The target is a predicted CoA-binding protein from Clostridiaceae.

Target sequence: MEAKDFLKYKNWVVAGDVLNEMKYAGRIYQKLNRRGYHVAGLHPKEENPSVFKSFQDLEGEDVKYEVLNLVINPTRGLEIVQDAEAYGIKMVLAQPGARSYEIQDFCVKHGMEYVEGCTLVELSY

Starting nanobody, numbered sequentially along its chain: QLQLVESGGGLVQAGGSMRLSCAASRNVPLEAVGWHRQAPGKQRELVAKILRRTITYADSVKGRFTISRDNTKNTVYLQMNSLKVEDTAVYYCAAALKLLSDAYWGQGTQVTVSS

Modelled complex:
Amino acid sequence: MEAKDFLKYKNWVVAGDVLNEMKYAGRIYQKLNRRGYHVAGLHPKEENPSVFKSFQDLEGEDVKYEVLNLVINPTRGLEIVQDAEAYGIKMVLAQPGARSYEIQDFCVKHGMEYVEGCTLVELSY
Amino acid sequence: QLQLVESGGGLVQAGGSMRLSCAASRNVPLEAVGWHRQAPGKQRELVAKILRRTITYADSVKGRFTISRDNTKNTVYLQMNSLKVEDTAVYYCAAALKLLSDAYWGQGTQVTVSS
């Protein structure tokens, strides 16, 4: 699958500094939300109560999230992807700066689609 | 602007119970509400929150603390049971109107647990 193919799925988790509109995570969240996607923000260190800290917290939601967009350093990204696997995420889109062979290898071993791309570019069209 | 006012803090003996309240100044829907605490010399930490329908607790308080809300009174509660000295902190109420929106924070209420 390519990055554009993930846009067919409407239930997304953006992992990163989602409250900061000066950062890619915040820009991605805002654009997905404006385009009608069901988007949750996730950051394990965020104090703001409106940001999820883990995939465990998402199990109470009415929708099953389908796509993980990684916009966070690869060390934290690997931990998040491991939790995402346990939750049942099958599609991981890694932004520049969020990519690593460790994350890719984990995804392949666990039957998850790992794609390197840019969500803002794919939403431009 | 939304203002949050905490009440119910004070001194309590270890093993005791206390209920904190947080009143919002306006009757508006809040998608997220929560309690954080900051002990002397430590970073502020999540205690409990309600984000939409999901309730999250810090591991250190699971089974002892219960968060709840009464939307008709725009009030959030934290019931604290089996209190320990390490629960001593300033407790802050937090709320956000929407997912991924800026949070409003109260000024805090002191909880002191004595042995």

All structures and binding effects here are computed estimates, and only experiments could confirm them.

Round 1. What happens when the binder's CDR3 takes the mutation leucine 99 to glycine?

Result: The variant is far inferior by the score, so the starting sequence remains the working design. Leu99 rests against target Phe52, and with glycine the model finds no reliable binding arrangement. Glycine probably both removes a hydrophobic contact and loosens the loop.

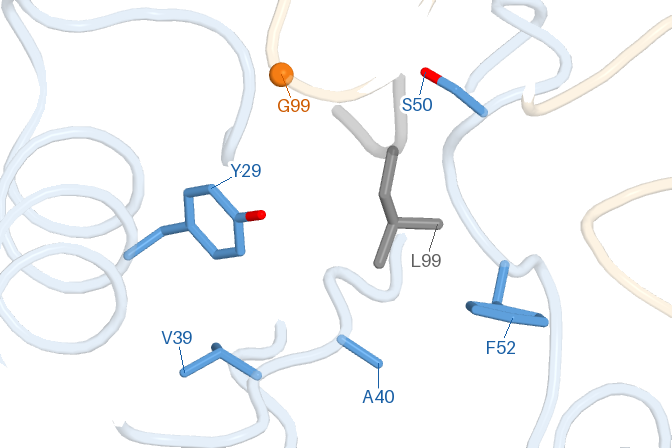
Leucine 99 to glycine, overlaid on the earlier pose, with the old side chain gray, the new residue orange, and target residues including Ala40 and Phe52 blue. Only one of the repeated predictions is pictured each time, with dashes for its possible hydrogen bonds; the discussion ignores those that don't recur across predictions.

Round 2. How does leucine 100 to alanine, also in CDR3, affect the design?

Result: The modelled interaction gets stronger, and Ala100 enters the working design. Leucine touches target Val18, Leu19, Tyr29, Gly41 and Val51. Of these, alanine keeps only Tyr29, but its backbone still hydrogen bonds to target Ser50. Those bonds may matter more than the extra packing, which could come at the cost of crowding.

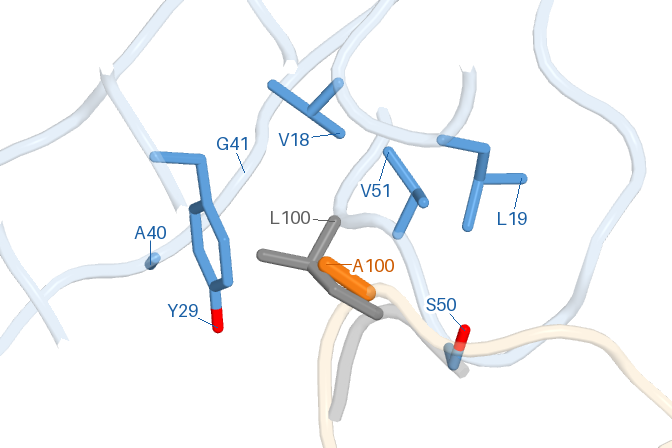
Leucine 100 to alanine, with target Val18, Leu19, Tyr29 and Ser50 among the residues shown.

Round 3. In CDR1, what is the effect of alanine 32 to serine?

Result: By the model, this variant is much less likely to bind. Ala32 sits against target Pro49 and Ser50, whereas the serine variant cannot be placed with confidence. The added hydroxyl may be buried without a partner to replace the water it gives up.

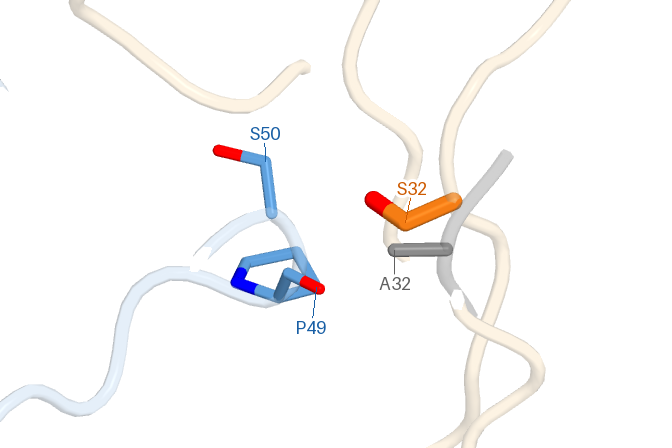
Alanine 32 to serine beside target Pro49 and Ser50.

Round 4. What about the next CDR1 position, with valine 33 to tyrosine?

Result: Tyrosine is inferior by the score. Both residues only graze target Pro49, but contacts change elsewhere. Binder Arg52 gains hydrogen bonds to target Val39 and Tyr65, while binder Leu99 leaves target Phe52, and binder Ala100 loses target Tyr29 and a backbone bond to target Ser50. The large ring seems to disturb CDR3 indirectly.

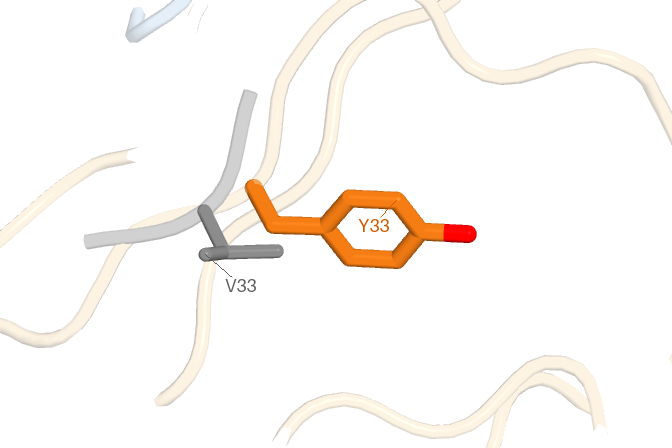
Valine 33 to tyrosine, with no target residue near enough to draw.

Round 5. How does the design respond to leucine 51 to aspartate in CDR2?

Result: The modelled interaction gets much weaker. Leu51 lies against target Ser50 and Phe52, and aspartate leaves no dependable model of the complex. A carboxylate is costly to remove from water, which likely makes it a poor neighbour for that aromatic ring.

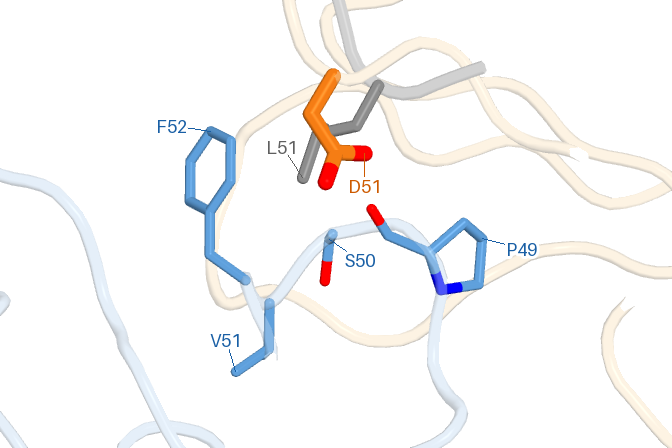
Leucine 51 to aspartate, facing target Pro49 through Phe52.

Round 6. Back in CDR3, what does alanine 100 to asparagine do?

Result: Asparagine is superior by the score and joins the working design. Like alanine, it touches target Tyr29 and hydrogen bonds through its backbone to target Ser50. A modest, neutral polar group may suit this spot, though the unchanged contacts do not explain the gain.

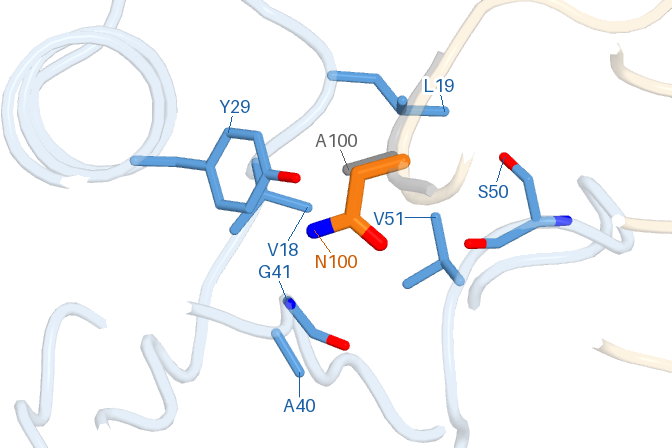
Alanine 100 to asparagine, with target residues including Tyr29 and Ser50.

Round 7. What follows from mutating that asparagine 100 to aspartate?

Result: Binding becomes far less likely, by the model, and Asn100 stays. Aspartate gives up target Tyr29 and Ser50 and only brushes target Leu19 and Asn48. Binder Leu99 also comes away from target Phe52. Since asparagine and aspartate are close in size and shape, the negative charge is the probable cause.

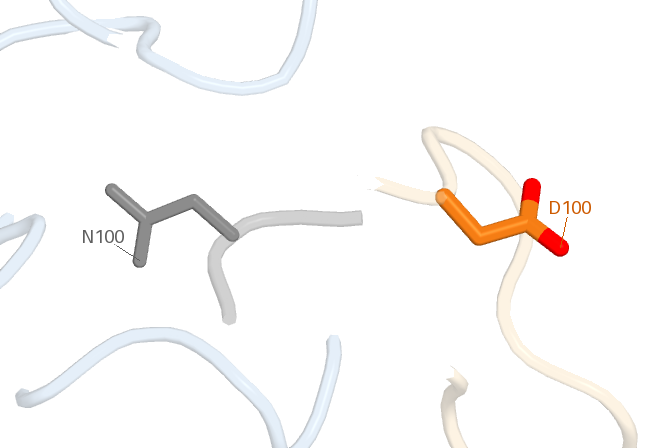
Asparagine 100 to aspartate, with the old binder overlaid on the new pose and no target residue close enough to show.

Round 8. How does arginine 52 to valine fare in CDR2?

Result: It is far inferior by the score. Arg52 forms a salt bridge with target Glu61, which the short, uncharged valine hardly reaches. Binder Ala103 also loses contact with target Pro49. Positive charge and reach both plausibly count here.

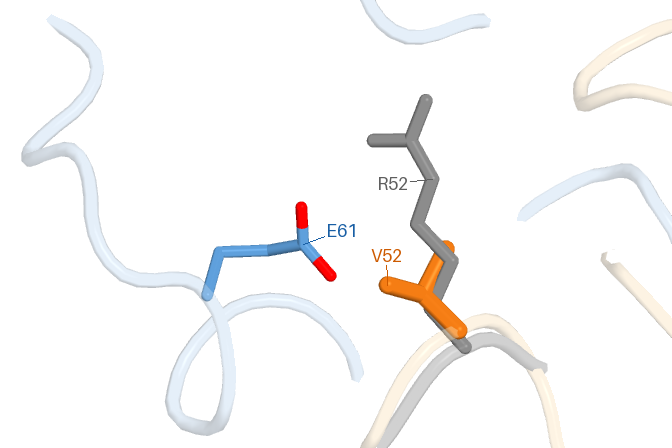
Arginine 52 to valine near target Glu61.

Round 9. What comes of threonine 54 to serine, also in CDR2?

Result: The design is more likely to bind, by the model, so Ser54 is carried forward. Serine still touches target Asp57 but lacks threonine's hydrogen bond to that residue's backbone. In the binder's framework, Leu46 gains a backbone hydrogen bond to target Glu47, while Trp105 loses contact with that glutamate. Dropping a methyl group may let the binder settle differently.

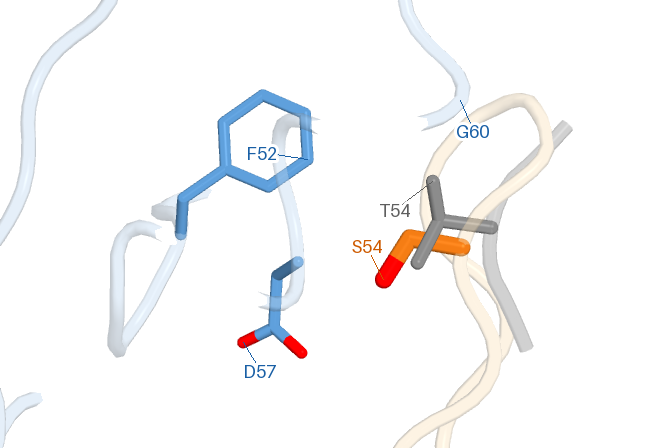
Threonine 54 to serine with target Phe52, Asp57 and Gly60.

Round 10. In CDR3, how does aspartate 102 to serine compare with the working design?

Result: The two are about level by the score, and Asp102 is retained. Either residue makes only glancing contact with target Asn48, suggesting that this charge contributes little to the interface.

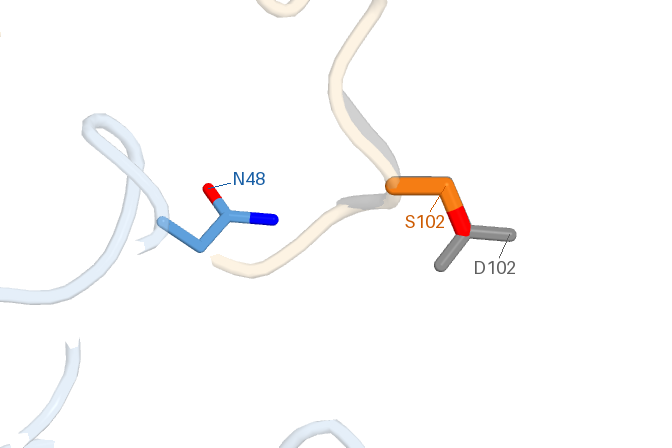
Aspartate 102 to serine near target Asn48.

Round 11. What does the model make of leucine 99 to tyrosine in CDR3?

Result: The modelled interaction weakens sharply. Leu99 now nestles against target Ala40 and Phe52, but tyrosine finds no lasting partner. The binder shifts, and its His36 and Leu46 lose their hydrogen bonds to target Glu47. The larger, hydroxyl-bearing ring probably does not fit where leucine does.

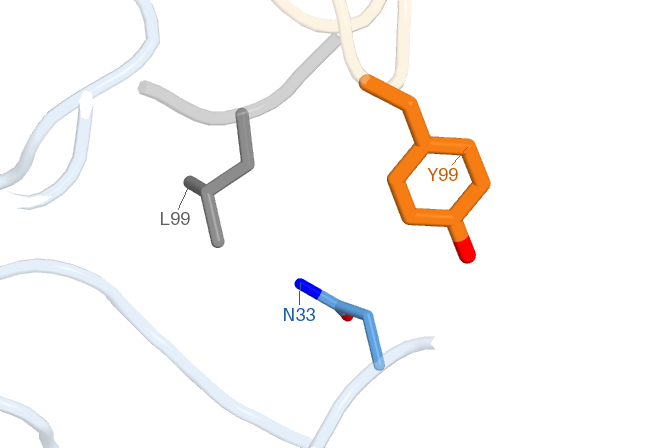
Leucine 99 to tyrosine near target Asn33, with the old binder overlaid on the new pose.

Round 12. What is the outcome of leucine 51 to valine in CDR2?

Result: By the score, valine is far inferior. Leucine spans target Ser50, Val51 and Phe52, while its replacement reaches only Phe52. Binder Lys49 also loses its hydrogen bond to the backbone of target Pro49, and new salt bridges to target Glu47 and Asp57 do not compensate. Being hydrophobic is apparently not enough without leucine's length and shape.

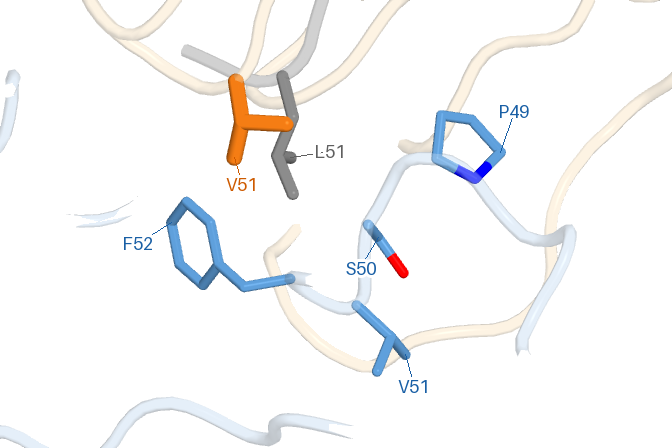
Leucine 51 to valine beside target Pro49 through Phe52.

Round 13. How does alanine 32 to leucine play out in CDR1?

Result: The variant is less likely to bind, by the model. Leucine keeps alanine's contacts with target Pro49 and Ser50, but hydrogen bonds disappear from binder His36 and Leu46 to target Glu47, and from binder Lys49 to target Val51. The extra bulk may nudge these partners out of alignment.

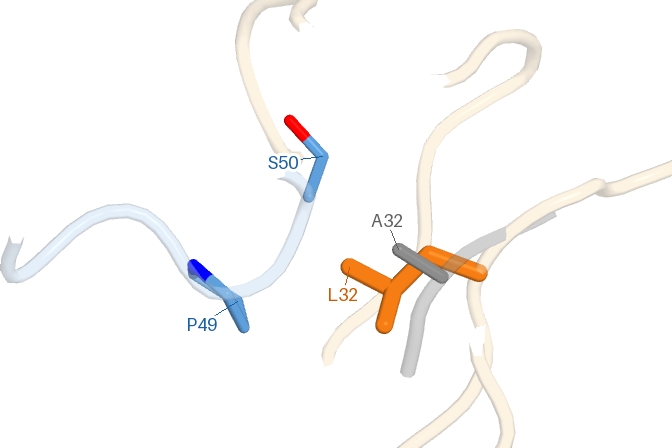
Alanine 32 to leucine with target Pro49 and Ser50.

Round 14. What happens with leucine 99 to histidine in CDR3?

Result: The modelled interaction gets far weaker. Histidine meets target Tyr29 and Asn33 instead of Ala40 and Phe52, and binder Arg52 loses its salt bridge to target Glu61. Together with glycine and tyrosine, this suggests that the patch favors a medium-sized aliphatic side chain.

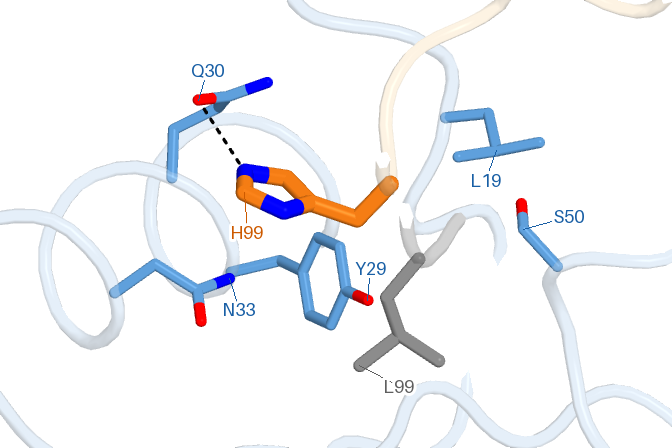
Leucine 99 to histidine near target residues including Tyr29 and Asn33, with the old binder overlaid on the new pose.

Round 15. In CDR1, what does valine 33 to leucine bring?

Result: Binding is about as likely as before, by the model, and the working design keeps Val33. Valine's faint contact with target Pro49 gives way to no consistent contact. This position seems to tolerate another aliphatic residue more readily than tyrosine's ring.

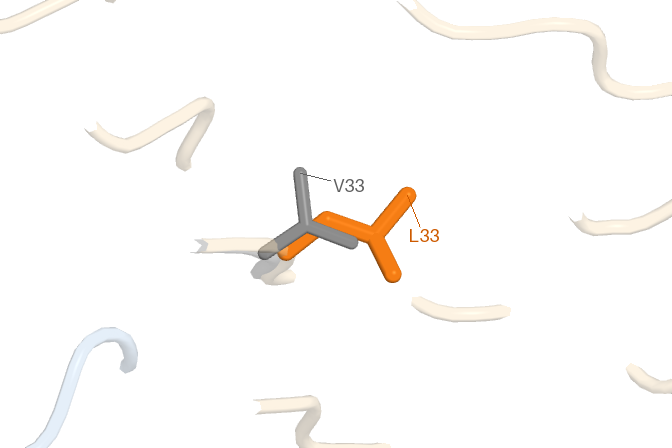
Valine 33 to leucine, with no target residue close enough to appear.

Round 16. How does the design fare with alanine 96 to threonine in CDR3?

Result: It is far inferior by the score. Alanine scarcely meets target Ser50, whereas threonine presses against it, and binder Leu99 loses target Ala40. The branched side chain may make its new contact at the expense of the loop's fit.

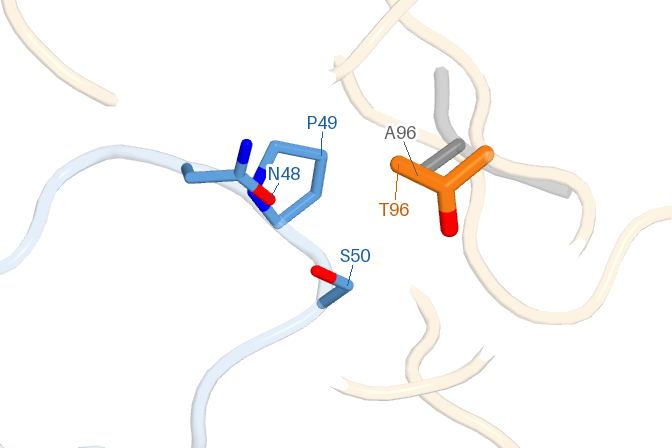
Alanine 96 to threonine beside target Asn48, Pro49 and Ser50.

Round 17. What is the effect of leucine 51 to tryptophan in CDR2?

Result: The model rates this variant much less likely to bind. Tryptophan keeps target Ser50 and Phe52, trades target Val51 for Ala40 and Glu61, and adds a hydrogen bond to the Ser50 backbone. However, binder Ser54 moves from target Asp57 to Glu61, binder Leu46 loses its bond to target Glu47, and binder Leu99 loses target Ala40. The bulky ring likely displaces better-fitting neighbours.

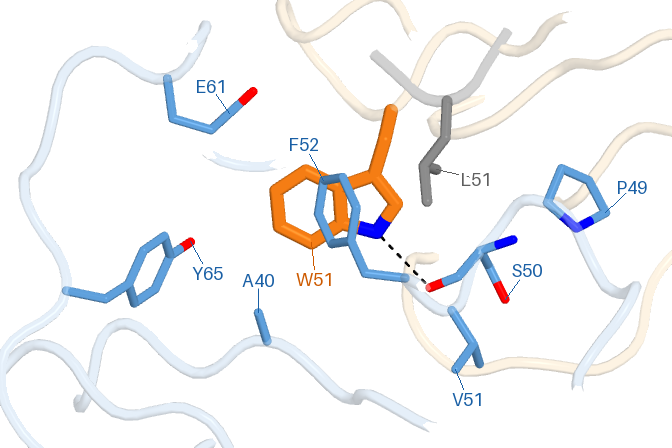
Leucine 51 to tryptophan, with target residues including Ala40, Ser50, Phe52 and Glu61.

Round 18. At the same position, what does leucine 51 to lysine do?

Result: The modelled interaction becomes much weaker, and Leu51 stays. Where leucine covers target Ser50, Val51 and Phe52, lysine yields no trustworthy placement of the binder. Taken with aspartate, this suggests that the site disfavors charge of either sign.

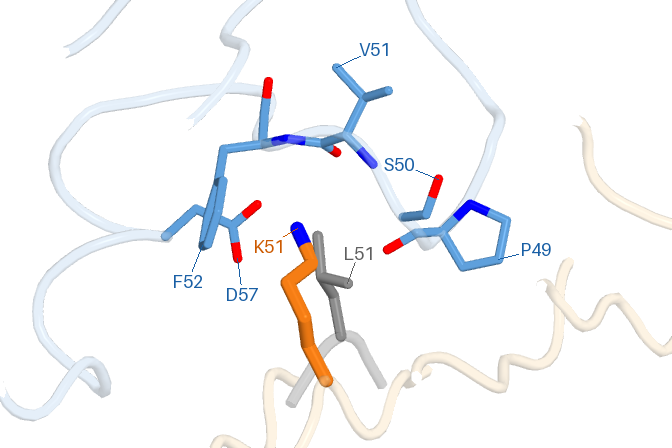
Leucine 51 to lysine, with target Pro49 through Phe52 and Asp57.

The best design overall is the working design from round 9, which is far superior to the start by the score. It carries threonine 54 to serine and leucine 100 to asparagine, the latter reached by way of alanine, and its interface is predicted with confidence.

Final sequence: QLQLVESGGGLVQAGGSMRLSCAASRNVPLEAVGWHRQAPGKQRELVAKILRRSITYADSVKGRFTISRDNTKNTVYLQMNSLKVEDTAVYYCAAALKLNSDAYWGQGTQVTVSS

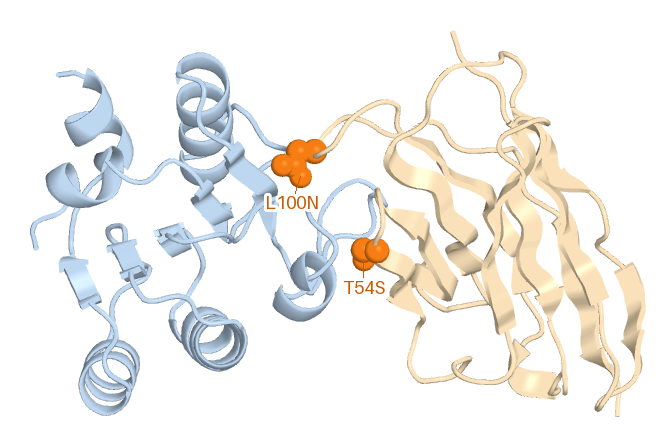
The whole final complex, with the target pale blue, the binder pale orange, and the changed side chains, Ser54 and Asn100, as orange spheres.

The predictions favor a binder that fits closely around the target loop from Glu47 to Lys53. Binder Leu51 and Leu99 both meet target Phe52, and every replacement tried at either position is far inferior by the score, pointing to a need for nonpolar side chains of leucine's size and shape. Beside target Pro49 and Ser50, small alanines are preferred at binder positions 32 and 96.

Hydrogen bonds line the same loop in the model. Binder His36 and Leu46 engage target Glu47, binder Lys49 reaches the backbone of target Pro49 and Val51, and the backbone of binder Asn100 and Ser101 holds target Ser50. Of these binder positions, only 100 is varied, and it does best with neutral asparagine, which in the final model also hydrogen bonds to target Tyr29.

On the target's acidic flank, the predictions favor a long, positive side chain at binder position 52 to pair with target Glu61, and serine over threonine at binder position 54 beside target Asp57. Binder Arg53 and Thr56 add a salt bridge to target Asp62 and a hydrogen bond to target Asp57, respectively, though neither is tested by mutation. Binder positions 33 and 102 lie at the margin and accept leucine and serine, respectively, with little predicted effect.

The changes to avoid in the binder, by the model, are charge or a different size at 51, glycine or a polar ring at 99, negative charge at 100, loss of the arginine at 52, a large ring at 33, and added bulk or a hydroxyl at 32 or 96. Extra contacts at one residue are a poor guide when they cost its neighbours their fit.